Nanobody variants against a DinB-like domain-containing protein

The target is a DinB-like domain-containing protein with this sequence: METQVSSEKLLVDAALKQWQTGVDRANKLFGGASHEVLEREVAPGKNRLIYLLGHLLAVSDTMYATLRLGERLHPEYDAMFLKSSDRAVTPIASAEELKAAWVVVHERLQVEMAKLSAAEWLERHASVSEEDFVKEPHRNRFAILLGRTNHLSYHLGQVVLTK

The starting nanobody, numbered sequentially along its chain, is: EVQLVESGGGLVQAGGSLRLSCAASGFTFSDNILGWYRQAPGKQRVVVASITRDGIAYYANSVKGRFTISRDNAKNTVYLQMNSLKPEDTAVYYCARYIFDDSGLLRSWGQGTQVTVSS

Structure prediction before any mutation:
């Protein structure tokens, strides 16, 4: 007996593939970047590439909490890369520290996201109460995944122009 | 030829400890970020820890506080000290070398060492 793949599963799988495509692009853009390149700003007076690496890492780490997957792995990066602009906190984590953390955060995130069924992707995210979710069912995990994929691609567009 | 050879696995009772070693050759060990991965039966291979050249370590939440990754650059060896072992830690454990370049993130793997935790 074979079951057909549901429409919801196809949509979720497409979105997960787009997220992973963004992570893979980030791996390429940051992986080959030297220390000198990582210190470059995307434009005069704007964020450095190393700040964007840390920012994207910290944003991805928030997804553990926001998607209700479990505890954050690195909430300590929020001060450097979410709550402060570039250069406002010194010193920041090194490129090597960020890359080592990056591997753990993104690979574990992929594992946890893969455990969710299509129905679970349509459940509320952490910032929405069950009461409010009844009124606003679009505020679900799937919406977070799409928004974070969009955010990732936005910053990678900045990174590609500086190289 | 790049080689990573894991050792130290075995059978241990829950609450026990094991120390895994990974002997490396064929690359400049001190220039690489290293990691430990595990693969439980029927599951995908997943990272449990990574370590910078200078010894700064990062952990998956499931092992944080119980496992310690370390390295000895003079001996070209990376270690995983596993304490307070649980049955869910049962897996084949692999050490990995990370390659960060213009192709992205690639990994070289060892052959793995079996860790079995009995209740």
């Amino acid at each position: 007996m074979e079951t057909q793949v549901s429409s919801e599963k196809l949509l979720v799988d497409a979105a997960l593939k787009q997220w992973q495509t963004g992570v893979d692009r980030a791996n390429k853009l940051f992986g080959g970047a030297s220390h000198e390149v990582l210190e470059r700003e995307v434009a005069p007076g704007k964020n450095r590439l190393i700040y964007l690496l840390g920012h994207l890492l910290a944003v991805s780490d928030t997804m553990y909490a926001t998607l209700r997957l479990g505890e954050r792995l690195h909430p300590e990066y929020d001060a450097m890369f979410l709550k402060s602009s570039d250069r406002a906190v010194t010193p920041i984590a090194s490129a090597e520290e960020l890359k080592a953390a990056w591997v753990v955060v993104h690979e574990r995130l992929q594992v946890e996201m893969a455990k969710l069924s299509a129905a679970e992707w349509l459940e509320r995210h952490a910032s929405v109460s069950e009461e409010d979710f009844v009124k606003e069912p679009h505020r679900n995990r799937f919406a977070i995944l799409l928004g974070r994929t969009n955010h990732l691609s936005y910053h990678l567009g900045q990174v590609v122009l500086t190289k | 030829e790049v080689q990573l050879v894991e050792s130290g696995g075995g059978l241990v009772q829950a609450g026990g400890s094991l120390r895994l070693s990974c002997a490396a050759s064929g690359f400049t060990f001190s220039d690489n970020i290293l990691g430990w991965y595990r693969q439980a039966p029927g599951k995908q291979r997943v990272v449990v820890a990574s370590i910078t050249r200078d010894g700064i370590a990062y952990y998956a939440n499931s092992v944080k506080g119980r496992f310690t990754i370390s390295r000895d650059n003079a001996k070209n060896t990376v270690y995983l000290q596993m304490n307070s072992l649980k049955p869910e830690d049962t897996a084949v454990y692999y050490c990995a070398r990370y390659i960060f370049d213009d192709s992205g993130l690639l990994r070289s793997w060892g052959q793995g060492t079996q860790v079995t935790v009995s209740s």

All structures and binding effects described here come from computation, not from measurement.

The first variant, Asn32Tyr in the nanobody's CDR1, is predicted to stabilize the complex greatly relative to the starting design. Neither side chain keeps a steady contact with the target, and binder Tyr58 loses its hydrogen bond to target Tyr77, so the contacts do not explain the gain. This variant becomes the reference, the best design so far, on which further swaps are made and judged.

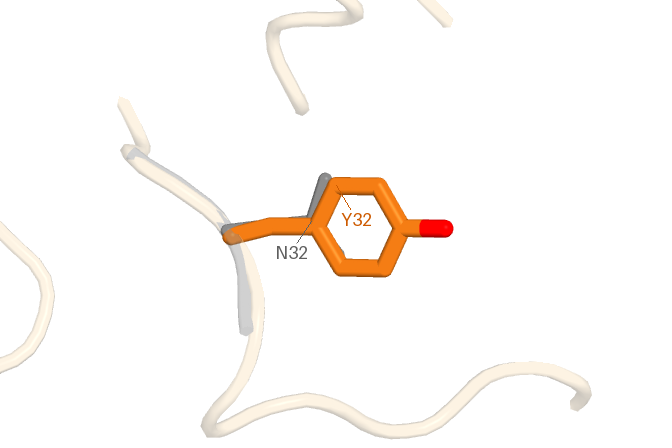
Asn32Tyr, with the old side chain gray and the new one orange; target residues, blue in close-ups, are too distant to appear here. The close-ups each come from a single predicted structure, whose polar contacts are dashed; some don't hold up in repeat predictions, and the text doesn't count them.

Ile56Leu, in CDR2, is expected to hurt badly. Both isomers rest against target Glu97, but hydrogen bonds disappear from binder Gln44 to target Gln110 and from binder Tyr58 to the Glu97 backbone. Moving the side chain's branch point may shift how the nanobody sits. Isoleucine stays.

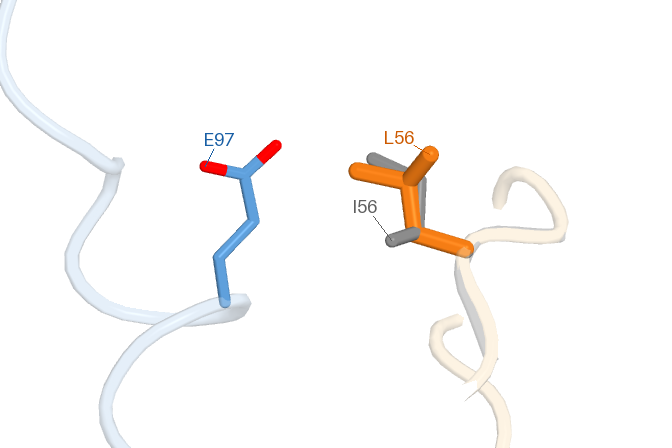
Ile56Leu beside target Glu97.

The CDR3 swap Ser103Arg is predicted to be strongly deleterious. Like serine, arginine only grazes target Lys28, while binder Phe100 loses its packing against target Val103. A long cation near a lysine may displace the loop without offering anything in return. The swap is dropped.

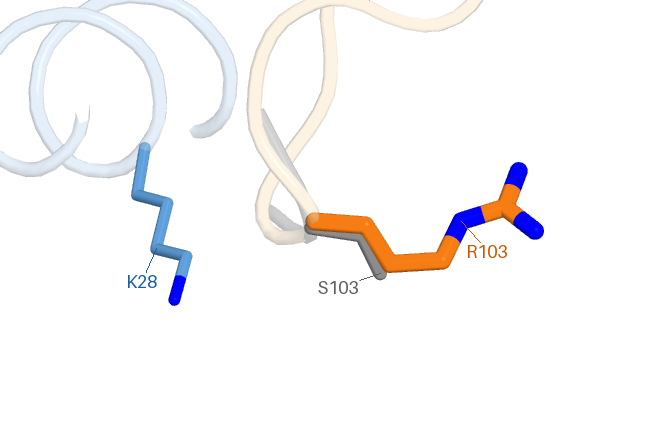
Ser103Arg near target Lys28.

Tyr58Lys, in CDR2, is predicted to destabilize the complex severely. Tyrosine lies against target His74, Glu97, Ala100 and Ala101 and hydrogen-bonds to the Glu97 backbone. Lysine keeps those neighbors and trades that bond for one to target Tyr77 and a salt bridge with Glu97, while binder Asp101 loses its backbone bond to target Gly32. Partly burying a charge may cost more than the new pairings repay, and tyrosine remains.

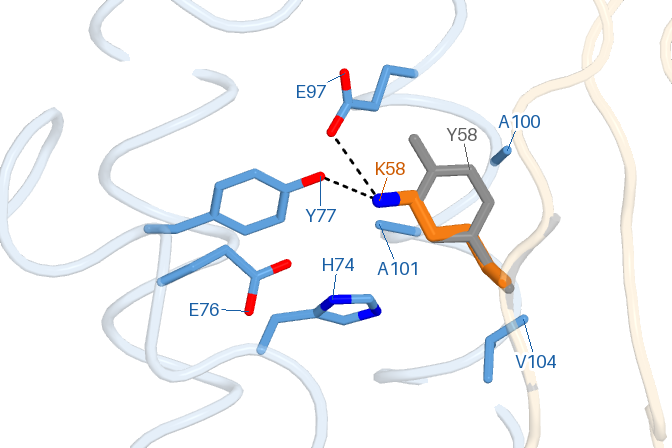
Tyr58Lys among target His74, Tyr77, Glu97, Ala100 and Ala101.

Together, Ser103Gln and Gly104Ser in CDR3 are expected to hurt greatly. In the reference both positions brush target Lys28, and the glycine also skims target Asn27. The variant cannot be placed reliably on the target, so its contacts are unknown. The loop may need glycine's flexibility, although the pair does not isolate that effect. Neither swap is kept.

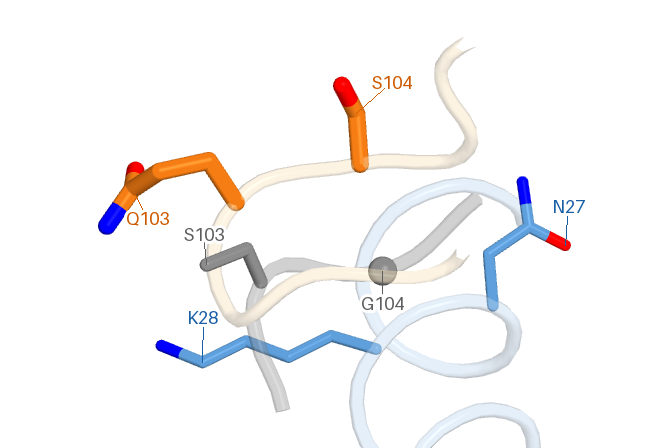
Ser103Gln and Gly104Ser near target Asn27 and Lys28.

Another CDR3 pair, Asp101Thr with Arg107Pro, is predicted to be highly deleterious. Binder Asp101 normally forms a backbone-to-backbone hydrogen bond with target Gly32, and binder Arg107 a salt bridge with target Glu107. The variant has no dependable bound model. Proline cannot supply that charge and restricts the backbone, a plausible cause, though threonine may contribute. The reference stands.

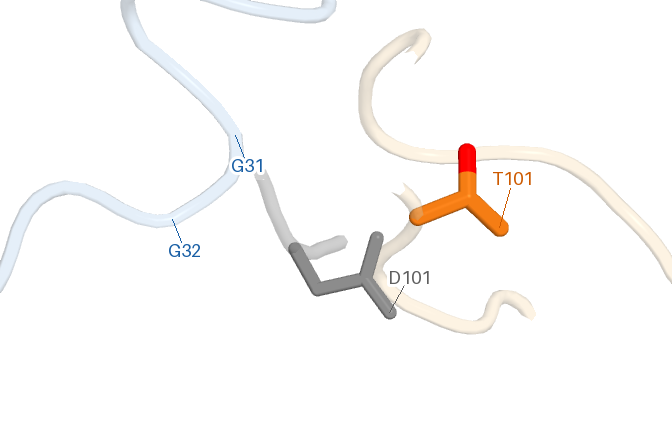
Asp101Thr, overlaid on the reference pose, near target Gly31 and Gly32.

Arg53Ser in CDR2 with Asp101Ser in CDR3 is predicted to be beneficial. Ser53 gives up arginine's packing and salt bridge with target Glu96, but retains the backbone hydrogen bond to it and adds one from its hydroxyl. Ser101 loses the backbone bond to target Gly32 and only skims that helix. A short polar group may suit Glu96 better than a long, flexible one, but neither swap can be credited alone. Both enter the reference.

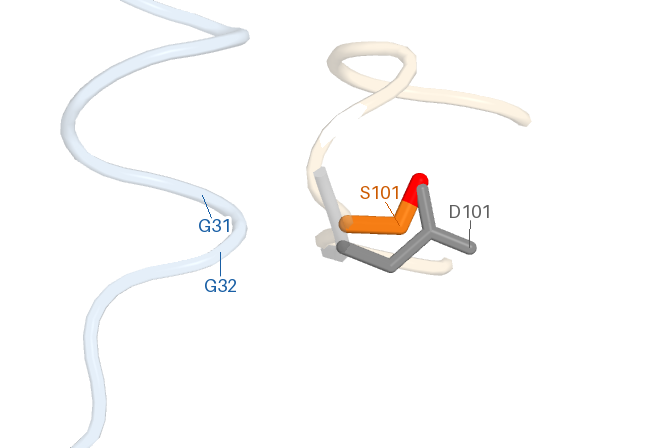
Asp101Ser beside target Gly31 and Gly32.

Combining Ser53Asp and Tyr59Gly in CDR2 is predicted to destabilize the complex sharply. In the reference, Ser53 hydrogen-bonds to target Glu96, and Tyr59 lightly touches target Leu73 and Val104. The variant's placement is uncertain. Aspartate could repel Glu96, already close to binder Asp54, and glycine could loosen the strand carrying binder Tyr58. Both swaps are discarded.

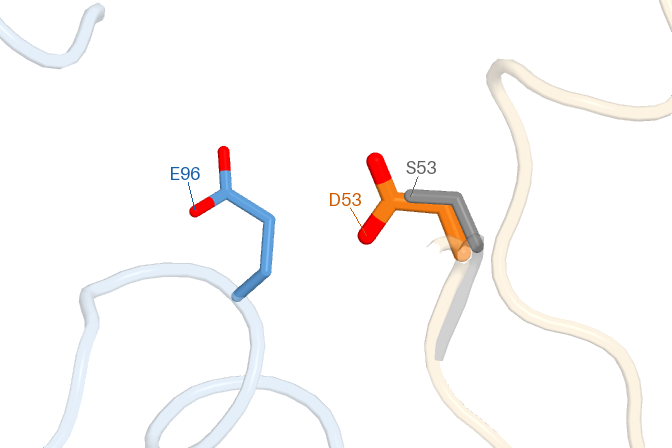
Ser53Asp beside target Glu96.

Asp102Ile, in CDR3, is predicted to be about neutral. Aspartate forms a salt bridge with target Lys163, whereas isoleucine makes only glancing contact with target Lys28, Gly31 and Gly32. The bridge therefore seems to add little, as is common when water competes for an ion pair. The reference keeps aspartate.

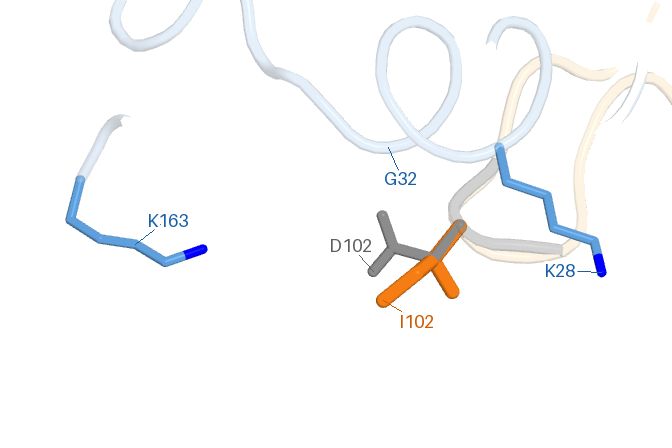
Asp102Ile with target Lys28, Gly32 and Lys163.

With Tyr58Thr in CDR2, little change is expected. Threonine gives up tyrosine's contacts with target Glu97 and Ala100, but packs against His74, Ala101 and Val104 and hydrogen-bonds to His74. Binder Ser50 also loses its bond to target Ala100, and binder Thr52 its packing against Glu97. The new contacts apparently offset these losses, suggesting that lysine's difficulty here is its charge or length rather than the missing ring. Tyrosine is retained.

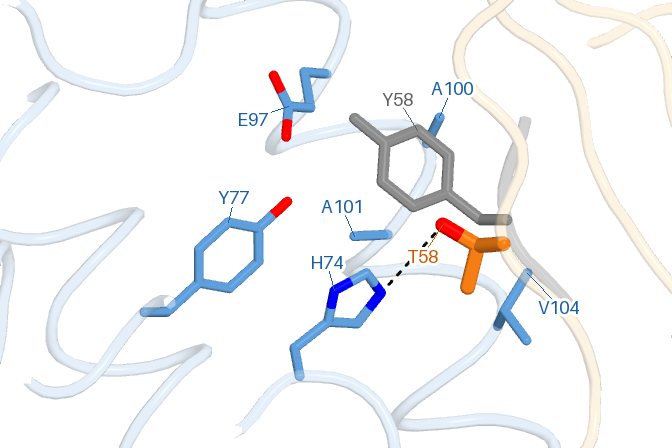
Tyr58Thr among target His74, Glu97, Ala100, Ala101 and Val104.

Phe100Ser, in CDR3, is expected to hurt severely. The phenyl ring lies across target Gly31, Lys99 and Val103, spanning two helical segments. No reliable bound arrangement emerges with serine, which is probably too small and polar to cover that surface. The reference is unchanged.

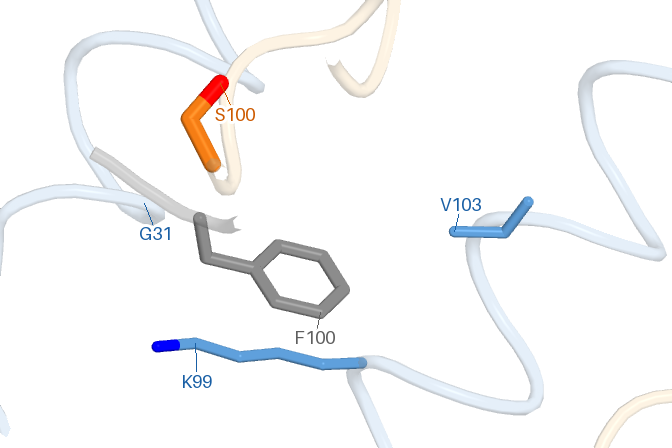
Phe100Ser, overlaid on the reference pose, with target Gly31, Lys99 and Val103.

In CDR2, Ser50Arg is predicted to be strongly deleterious. Serine hydrogen-bonds to the backbone of target Ala100, which implies a close approach to the helix. The variant cannot be positioned with confidence, plausibly because arginine has no room there. Serine stays.

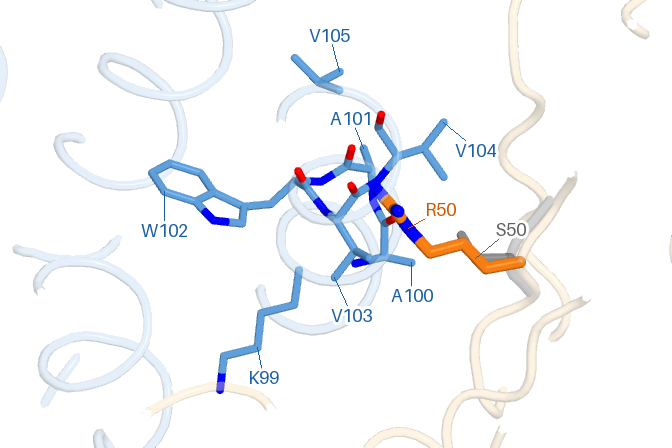
Ser50Arg, overlaid on the reference pose, beside target Lys99 through Val105.

The CDR3 variant carrying Phe100Gln and Ser101Thr is predicted to destabilize the complex greatly. Glutamine touches target Gly32 and hydrogen-bonds to target Lys99, but lacks the ring's packing against Gly31, Lys99 and Val103. Thr101, like serine, merely grazes Gly32. Binder Leu105 also leaves Val103, and binder Ser50 loses its bond to target Ala100. Reduced nonpolar cover of Val103 is a likely factor, though the swaps are not separated. Neither is adopted.

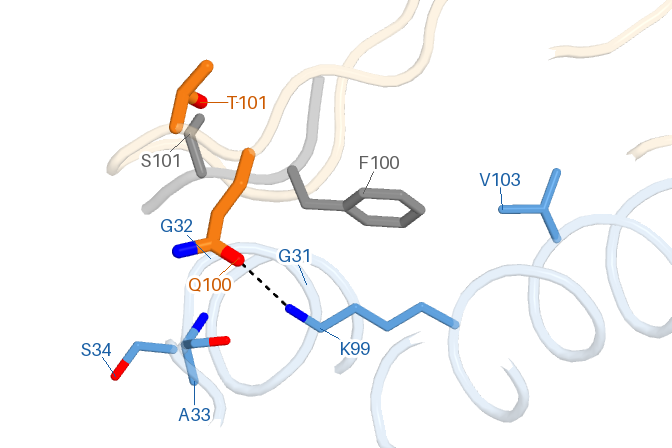
Phe100Gln and Ser101Thr with target Gly31, Gly32, Lys99 and Val103.

Phe100Tyr with Gly104Pro, also in CDR3, is expected to hurt badly. With no trustworthy model of this complex, it is unclear whether the ring still reaches target Val103. Tyrosine adds a hydroxyl to a nonpolar contact, and proline stiffens the loop near target Asn27 and Lys28. Either could be responsible, and both are dropped.

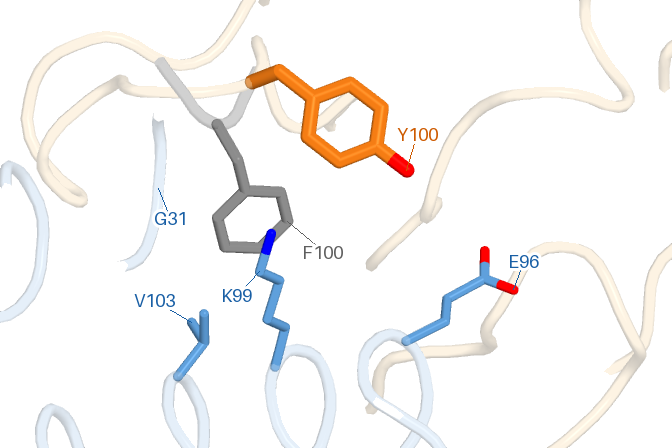
Phe100Tyr, overlaid on the reference pose, with target Gly31, Glu96, Lys99 and Val103.

Pairing Ser101His with Gly104Val in the same loop is predicted to be highly deleterious. The original small residues only skim the target helix bearing Asn27 and Lys28, and the bulkier variant finds no well-defined position. Every variant replacing binder Gly104 has fared poorly, which hints at a role in loop shape, but each includes another swap. The reference holds.

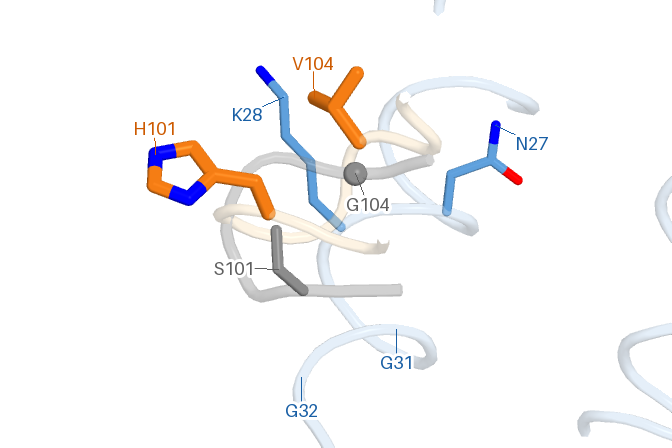
Ser101His and Gly104Val, overlaid on the reference pose, near target Asn27, Lys28, Gly31 and Gly32.

Phe100Val is predicted to destabilize the complex severely. Its contacts cannot be assigned reliably, but valine is probably too short to reach from target Gly31 to Val103 as the CDR3 ring does. Hydrophobic character alone appears insufficient, so phenylalanine remains.

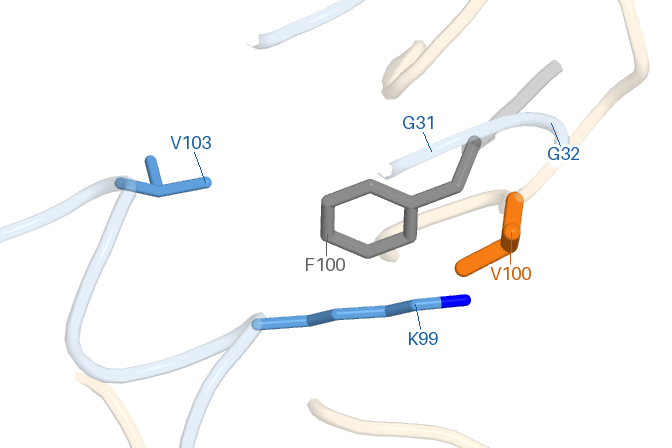
Phe100Val with target Gly31, Gly32, Lys99 and Val103.

At the same position, Phe100Arg is expected to hurt greatly. The bound arrangement is again unresolved. Arginine has length, but it would replace a nonpolar face with a positive charge near target Lys99. This swap too is set aside.

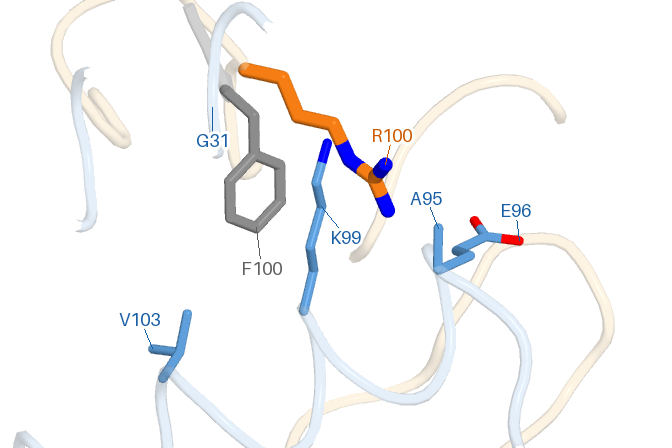
Phe100Arg, overlaid on the reference pose, with target Gly31, Glu96, Lys99 and Val103.

Tyr98Leu and Asp102Pro, both in CDR3, are together predicted to stabilize the complex. Leucine preserves tyrosine's packing against target Val103, while proline exchanges the salt bridge with target Lys163 for packing against target Gly32. Binder Ile33 gains contact with target Lys99, and binder Phe100 moves off target Gly31. Proline may steady the loop and leucine may fit more snugly, but their shares are unknown. Both are kept.

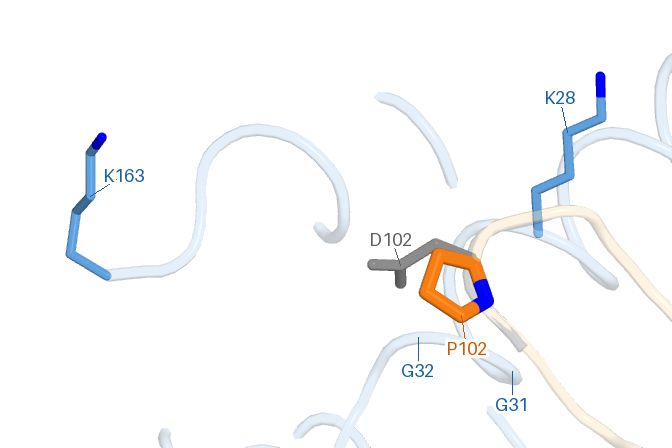
Asp102Pro with target Lys28, Gly31, Gly32 and Lys163.

The best design of the series carries Asn32Tyr, Arg53Ser, Tyr98Leu, Asp101Ser and Asp102Pro. It has a confidently modelled interface and is predicted to form a far more stable complex than the starting nanobody. Its sequence is: EVQLVESGGGLVQAGGSLRLSCAASGFTFSDYILGWYRQAPGKQRVVVASITSDGIAYYANSVKGRFTISRDNAKNTVYLQMNSLKPEDTAVYYCARLIFSPSGLLRSWGQGTQVTVSS

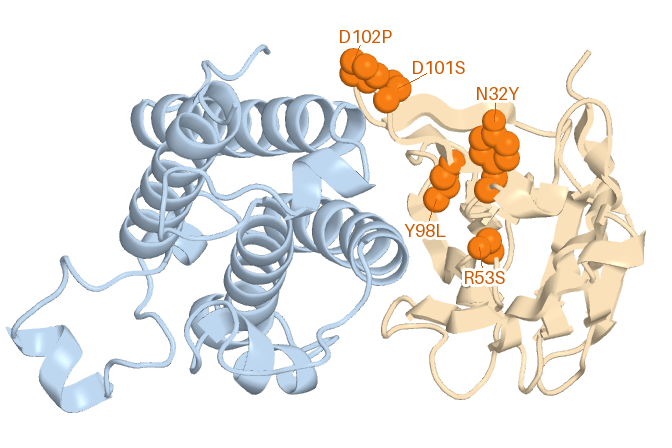
The whole final complex, with the target pale blue, the nanobody pale orange and side chains that differ from the start as orange spheres.

The predictions favor a binder that covers the target's helical face from Glu96 to Val111. Binder Leu98, Phe100 and Leu105 gather around target Val103, and position 100 appears to need a large nonpolar ring, since serine, valine and arginine each fare much worse. Binder Ile33, Val46 and Val47 extend the packing, while binder Tyr37 and Arg107 provide polar partners for target Glu107, though none of these is varied alone.

In CDR2, the favored side chains are small hydrogen-bonding ones at 50 and 53, isoleucine rather than leucine at 56, and uncharged tyrosine or threonine at 58. The predictions also favor Tyr32 in CDR1, for unexplained reasons, and Ser101 and Pro102 in CDR3 alongside their partner swaps. They argue against long cations at binder positions 50, 58, 100 and 103 and, less certainly, against an acid at 53 or replacing binder Tyr59, Gly104 or Arg107. A salt bridge alone is a poor guide on this surface: the variant gaining one at position 58 is predicted to be much less stable, while the favorable paired variants each give one up.